# Side-chain changes in a nanobody against a helicase-related ATPase

The target was the ATPase related to the helicase subunit of the Holliday junction resolvase, possibly one domain of it.

Target sequence: MDILERINRLESAQMENRLTTILMKNSLINPKVPEWAKEAYNAYKEAGYNCDDFGHSMDFYRIITLLHDKKLL

Starting nanobody, numbered sequentially: QVQLQESGGGLVQAGGSLRLSCAASGTLDINSIRGWYRQAPGKERELVASIYGDGSTEYADSVKGRFTISRDNAKNTVYLQMNSLKPEDTAVYYCAVWQPDDDDPDRPVQYWGQGTQVTVSS

Folding the sequences together gives this model.
């Protein structure tokens, strides 16, 4: 394997690592609503809460799903 | 579930241009990253271009300045404009998408197209 092939392989791996890092960062900061939380999230929105300051996290989705399952939403 | 279908490959003379298209069926996440890989015979698949959710792009040095990745979100399509083609660009080109899993958004999933052949003759 010549040096140019080795550089190309390392470059491709670095590009893949960067995109994976960005995907993981985005899931920490503002994850999409998972399928298991969509019903609870719709109930949360229908309840008319004006809490833009709460943001979105996986823990937020877990909490509102628990509340919905307990019929507290 | 996302399904990807590439088109636009073919035979072209060195110095020529081709435009690859990748149509996605299904829902693409707003944070999805879209890219093009290529695989030449006897070589490993390599990532040559990516476009991020914010529209920023990244290219392998071997194609920088010659290839341009772009997208049309209304059509759920990603493009690769390939200019100044060289025989070493001969490969099967694959469209790929990375996005959060629908059930476990902490885990990225990757979808692949079936590939389209690009052959650059001297």

All structures and effects on binding described here came from computation, not experiment.

## G53A/Y59F/D106F

Mutant G53A/Y59F/D106F behaved as an improved binder in the prediction and became the reference. In CDR3, D106 had only grazed target S27, M58 and R62, whereas F106 rested against S27 and L28, plausibly burying a greasy surface ill suited to aspartate. In CDR2, position 53 stayed out of steady contact and position 59 remained marginal. The ring was the likeliest contributor, though it was not tested alone.

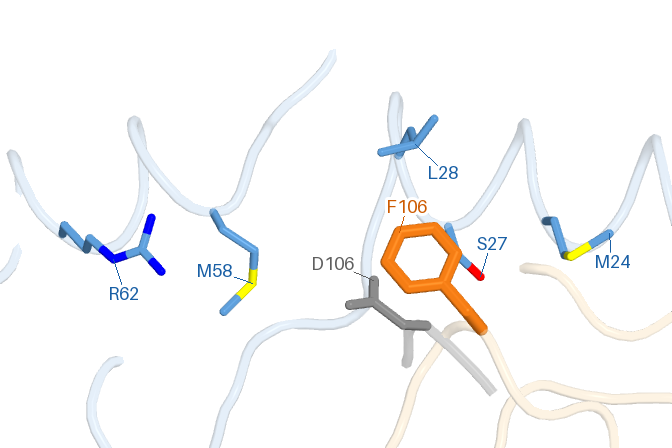
D106F beside target M24, S27, L28, M58 and R62, with the old side chain gray, the new one orange and target residues blue. Here and below, any dashes link polar atoms that lie close in one sampled model; the text follows the consensus of the predictions, so the two can differ.

## I30S/S32A

The modelled interface after I30S/S32A was plausibly more stable, making this the new reference. Neither new CDR1 side chain touched the target steadily. Elsewhere, binder P100 regained a backbone hydrogen bond to target K32 that the previous mutant had lost, and binder D101 formed another. Any benefit was probably indirect, perhaps through loop positioning.

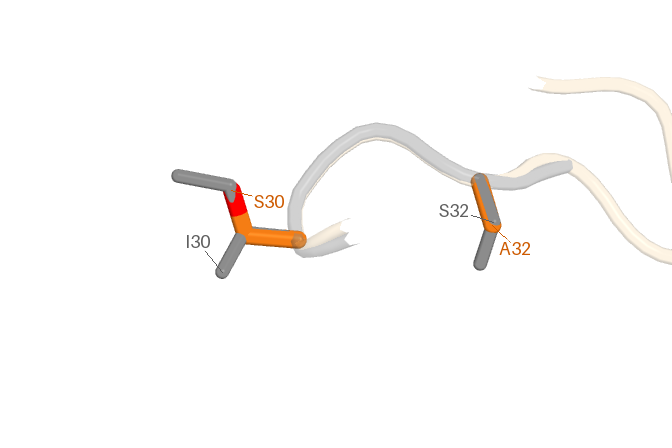
I30S/S32A, with the old binder laid onto the new pose and no target residue near enough to draw.

## I33S/P105L

Predicted binding by I33S/P105L trailed the reference by a wide margin, and no reliable complex emerged. I33 in CDR1 had covered target L19 and L23, while P105 in CDR3 had nestled against target P31, K32 and M58. Serine offers little hydrophobic surface and leucine lacks proline's rigidity, so either change could have been responsible.

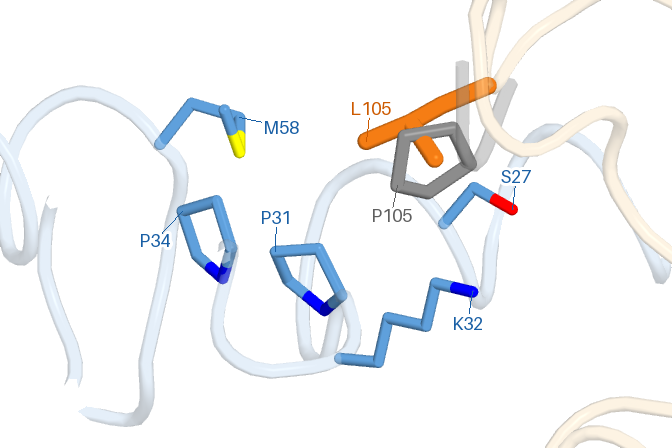
P105L with target S27, P31, K32, P34 and M58.

## P105S/F106N

According to the prediction, P105S/F106N bound worse than the reference. S105 lost proline's contacts, including a backbone hydrogen bond to target S27. N106 still met S27 but no longer reached target L28 or M58, and nearby CDR3 backbone bonds to target K32 and E35 disappeared. Small polar residues seemed a poor match for this largely nonpolar patch.

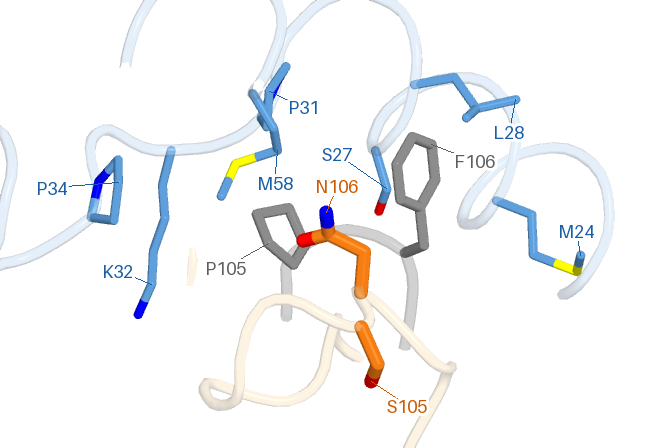
P105S/F106N with target M24, S27, L28, P31, K32, P34 and M58.

## N31L

Mutant N31L was modelled as a compromised binder. Leucine lay against target N26, just as asparagine had in this CDR1 position, so the contacts did not explain the decline. A polar amide may simply be a better neighbour for the target's asparagine.

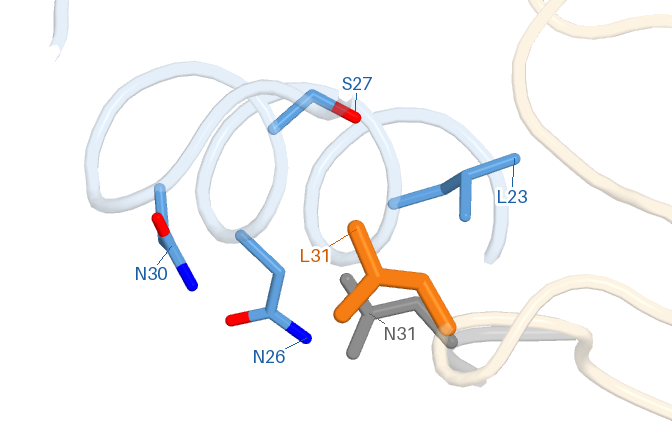
N31L with target L23, N26, S27 and N30.

## W98V/D103G/F106Y

The interface after W98V/D103G/F106Y was predicted to be far less stable, with no trustworthy binding arrangement. In the reference's CDR3, W98 had leaned on target L19, D103 had made a backbone hydrogen bond to target W36, and F106 had covered S27, L28 and M58. Lost bulk, a looser backbone and an added hydroxyl were all possible causes.

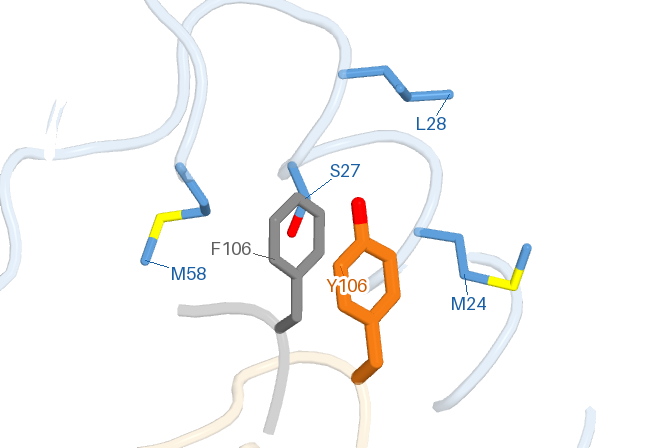
F106Y with target M24, S27, L28 and M58.

## I33F/Y52S/Q99N

Computed binding by I33F/Y52S/Q99N fell far behind the reference, and the mutant's placement was uncertain. Y52 in CDR2 had hydrogen-bonded to target R18 and covered L19 and I22, next to the surface held by binder I33. Q99 in CDR3 had only brushed target L23. Reshaping two side chains over the same helical face may have spoiled the fit.

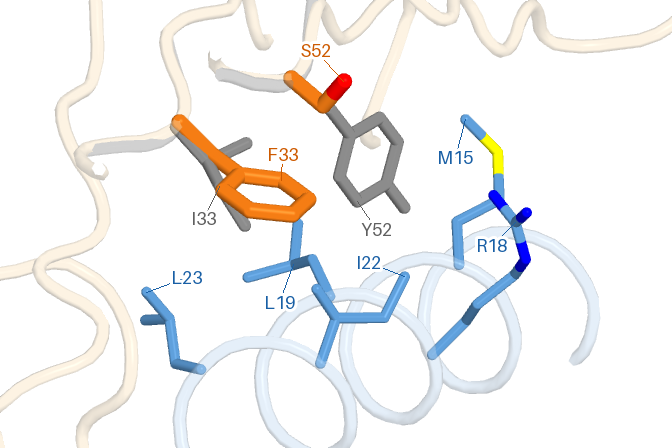
I33F/Y52S laid onto the earlier design's pose, with target M15, R18, L19, I22 and L23.

## P108I

The prediction had P108I binding better than the reference, which it replaced. This CDR3 proline had touched target T20, whereas isoleucine settled against L23 and M24. Its branched hydrocarbon side chain probably suited these nonpolar helix residues well enough to outweigh a lost contact between binder P105 and target K32.

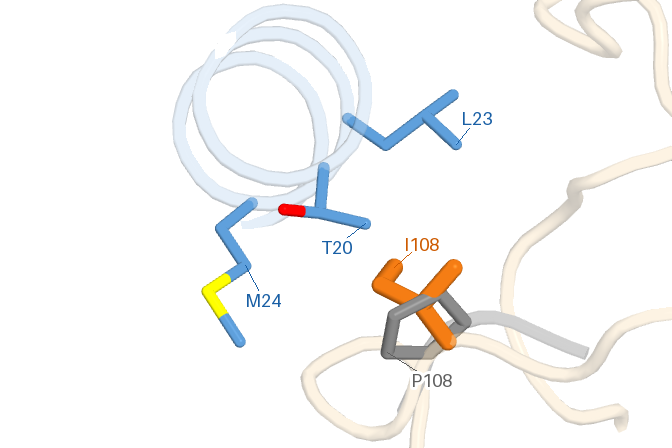
P108I with target T20, L23 and M24.

## Y52P/D102N/I108V

Mutant Y52P/D102N/I108V behaved as a weaker binder in the model. P52 kept target I22 but lost L19, and V108 kept target L23 but lost M24. In CDR3, N102 retained the backbone bond to target E35 but replaced a salt bridge to K32 with a hydrogen bond. Each change thinned an interaction, and new contacts elsewhere apparently did not compensate.

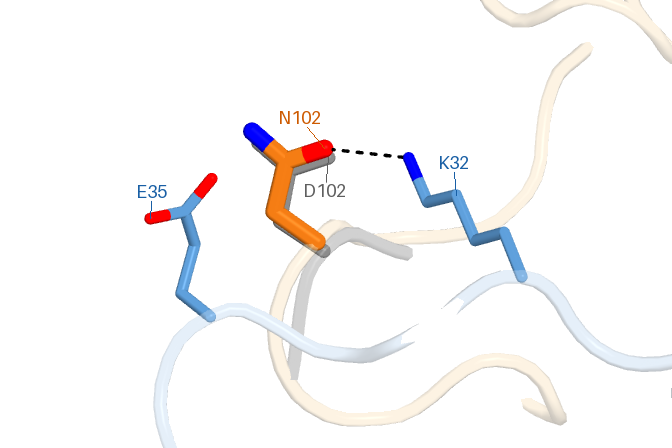
D102N with target K32 and E35.

## E58D/F106S

The computed interface after E58D/F106S was much less stable. In CDR2, the shorter D58 preserved the salt bridge to target R18 and the contact with M15, though it lay less closely along R18. S106 lost target L28 and M58 and only skimmed S27. Removing the ring looked the costlier change, but the two were not separated.

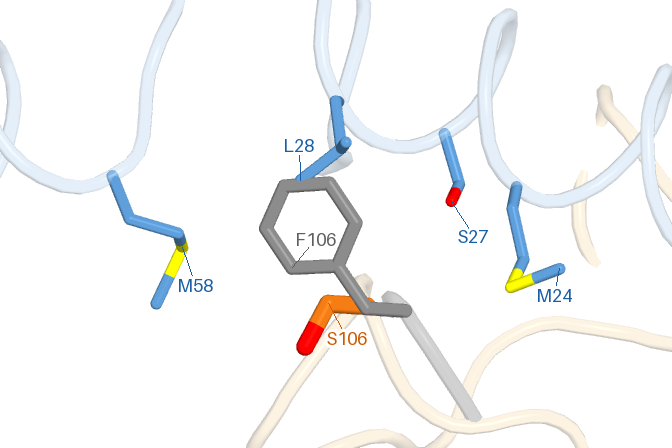
F106S with target M24, S27, L28 and M58.

## I33M/Y52G/P105L

Expected binding by I33M/Y52G/P105L lagged far behind the reference, and the model found no dependable complex. The changes altered the binder's cover over target L19, I22 and L23 and removed the proline beside target P31 and M58. Glycine leaves no side chain to bury and may have opened a gap, though blame could not be assigned.

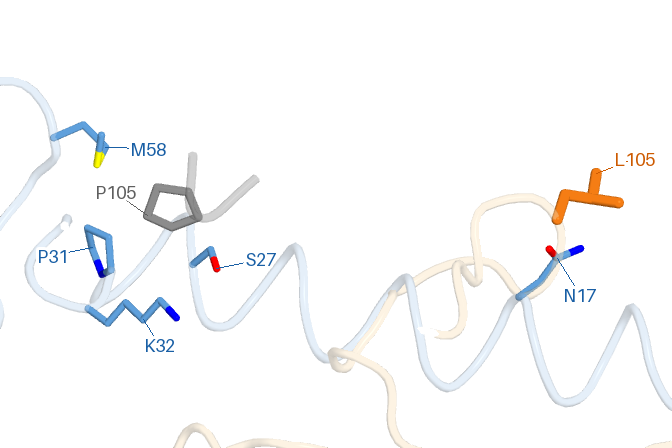
P105L laid onto the earlier design's pose, with target N17, S27, P31, K32 and M58.

## I33F/F59M

According to the model, I33F/F59M bound less well than the reference. F33 kept target L19 but lost L23, while binder position 59 stayed at the fringe of target E11 and M15. This suggested that shape mattered at position 33, where a flat ring did not reproduce isoleucine's fit across the leucines.

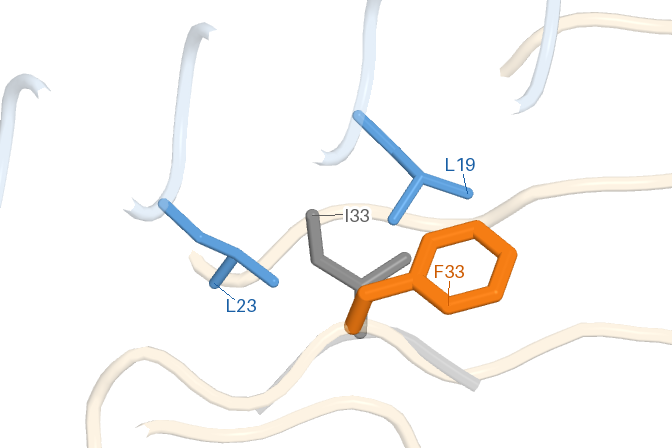
I33F with target L19 and L23.

## F106L

Mutant F106L was predicted to be roughly equivalent to the reference, which was retained. Leucine held target S27 and L28 but not M58, while neighbouring binder P105 picked up target K32 and P34. Position 106 therefore seemed to need hydrophobic bulk more than an aromatic ring.

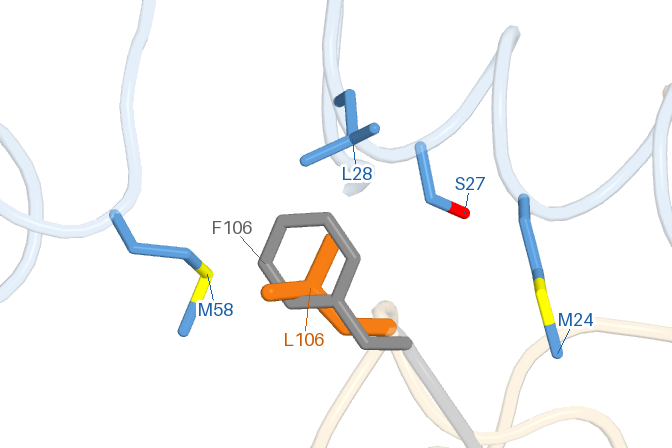
F106L with target M24, S27, L28 and M58.

## D29Y/F59L/D101F

The interface after D29Y/F59L/D101F was computed to be far less stable. In CDR1, Y29 touched target K32 but could not replace aspartate's salt bridge. F101 in CDR3 made no steady contact, and L59 remained peripheral. Binder D102 and P100 also lost their bonds to K32, so dismantling the polar network around this lysine was a likely cause.

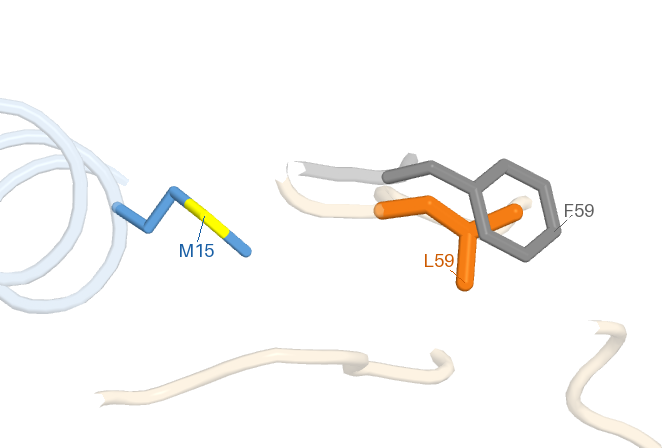
F59L with target M15.

## W98R

Modelled binding by W98R trailed that of the reference. Arginine kept tryptophan's contact with target L19, reached L23, and added a salt bridge to E16 and a hydrogen bond to T20. The contacts alone did not account for the decline. Stripping water from a charged group beside leucines may have cost more than the new bonds returned.

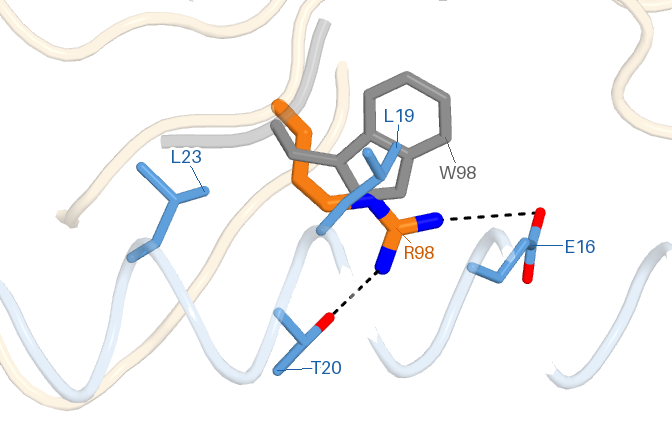
W98R with target E16, L19, T20 and L23.

## Y52L/D101E/D102K

In the prediction, Y52L/D101E/D102K bound far worse than the reference. L52 kept target I22 but lost L19, and E101 found no steady partner. K102 lost both the salt bridge to target K32 and the backbone bond to E35, while nearby CDR3 bonds to target K32 and W36 also vanished. Repulsion between the lysines may have displaced the loop.

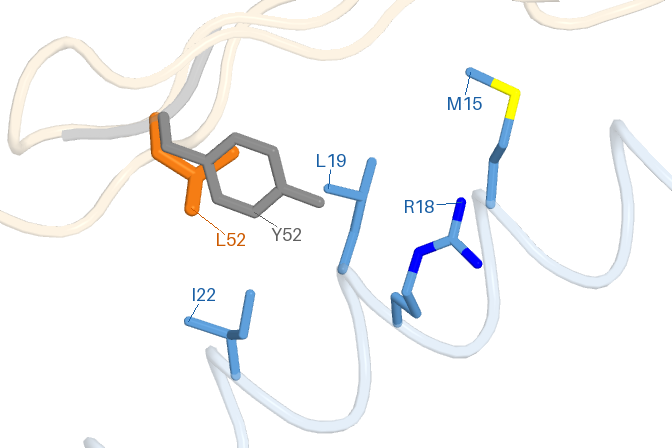
Y52L with target M15, R18, L19 and I22.

## What the predictions favor

The best design was the reference established by P108I, carrying I30S/S32A/G53A/Y59F/D106F/P108I. It was predicted to bind far better than the starting nanobody, with moderate confidence in the modelled interface.

Final sequence: QVQLQESGGGLVQAGGSLRLSCAASGTLDSNAIRGWYRQAPGKERELVASIYADGSTEFADSVKGRFTISRDNAKNTVYLQMNSLKPEDTAVYYCAVWQPDDDDPFRIVQYWGQGTQVTVSS

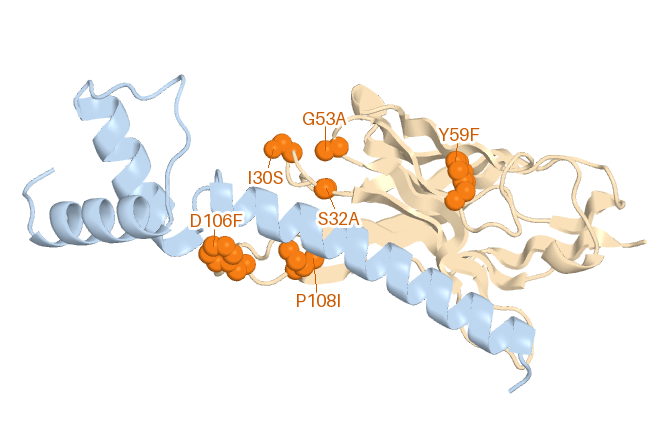
The final complex, with the target pale blue, the binder pale orange and side chains that differ from the start as orange spheres.

The predictions favored well-fitted hydrophobic cover over the target's helical face. Binder I33, Y52 and W98 converged on target L19, with I33 also reaching L23 and Y52 reaching I22. Isoleucine at binder position 108 extended that cover to M24. Phenylalanine or leucine at 106 suited target S27 and L28, beside a proline at 105 that met P31 and M58.

Around this core, the models favored polar partners: binder D29 and D102 for target K32, binder N31 for target N26, and an acid at binder position 58 for target R18. CDR3 backbone bonds held target K32, E35 and W36. Binder framework residues Y37, K43, E44, L47 and D61 engaged the target from E5 to E16, but were never varied.

Single changes argued against leucine at binder position 31 and arginine at 98. Combined changes argued, less specifically, against small polar residues at 106, replacing I33, Y52 or P105, and removing or reversing the negative charges facing target K32.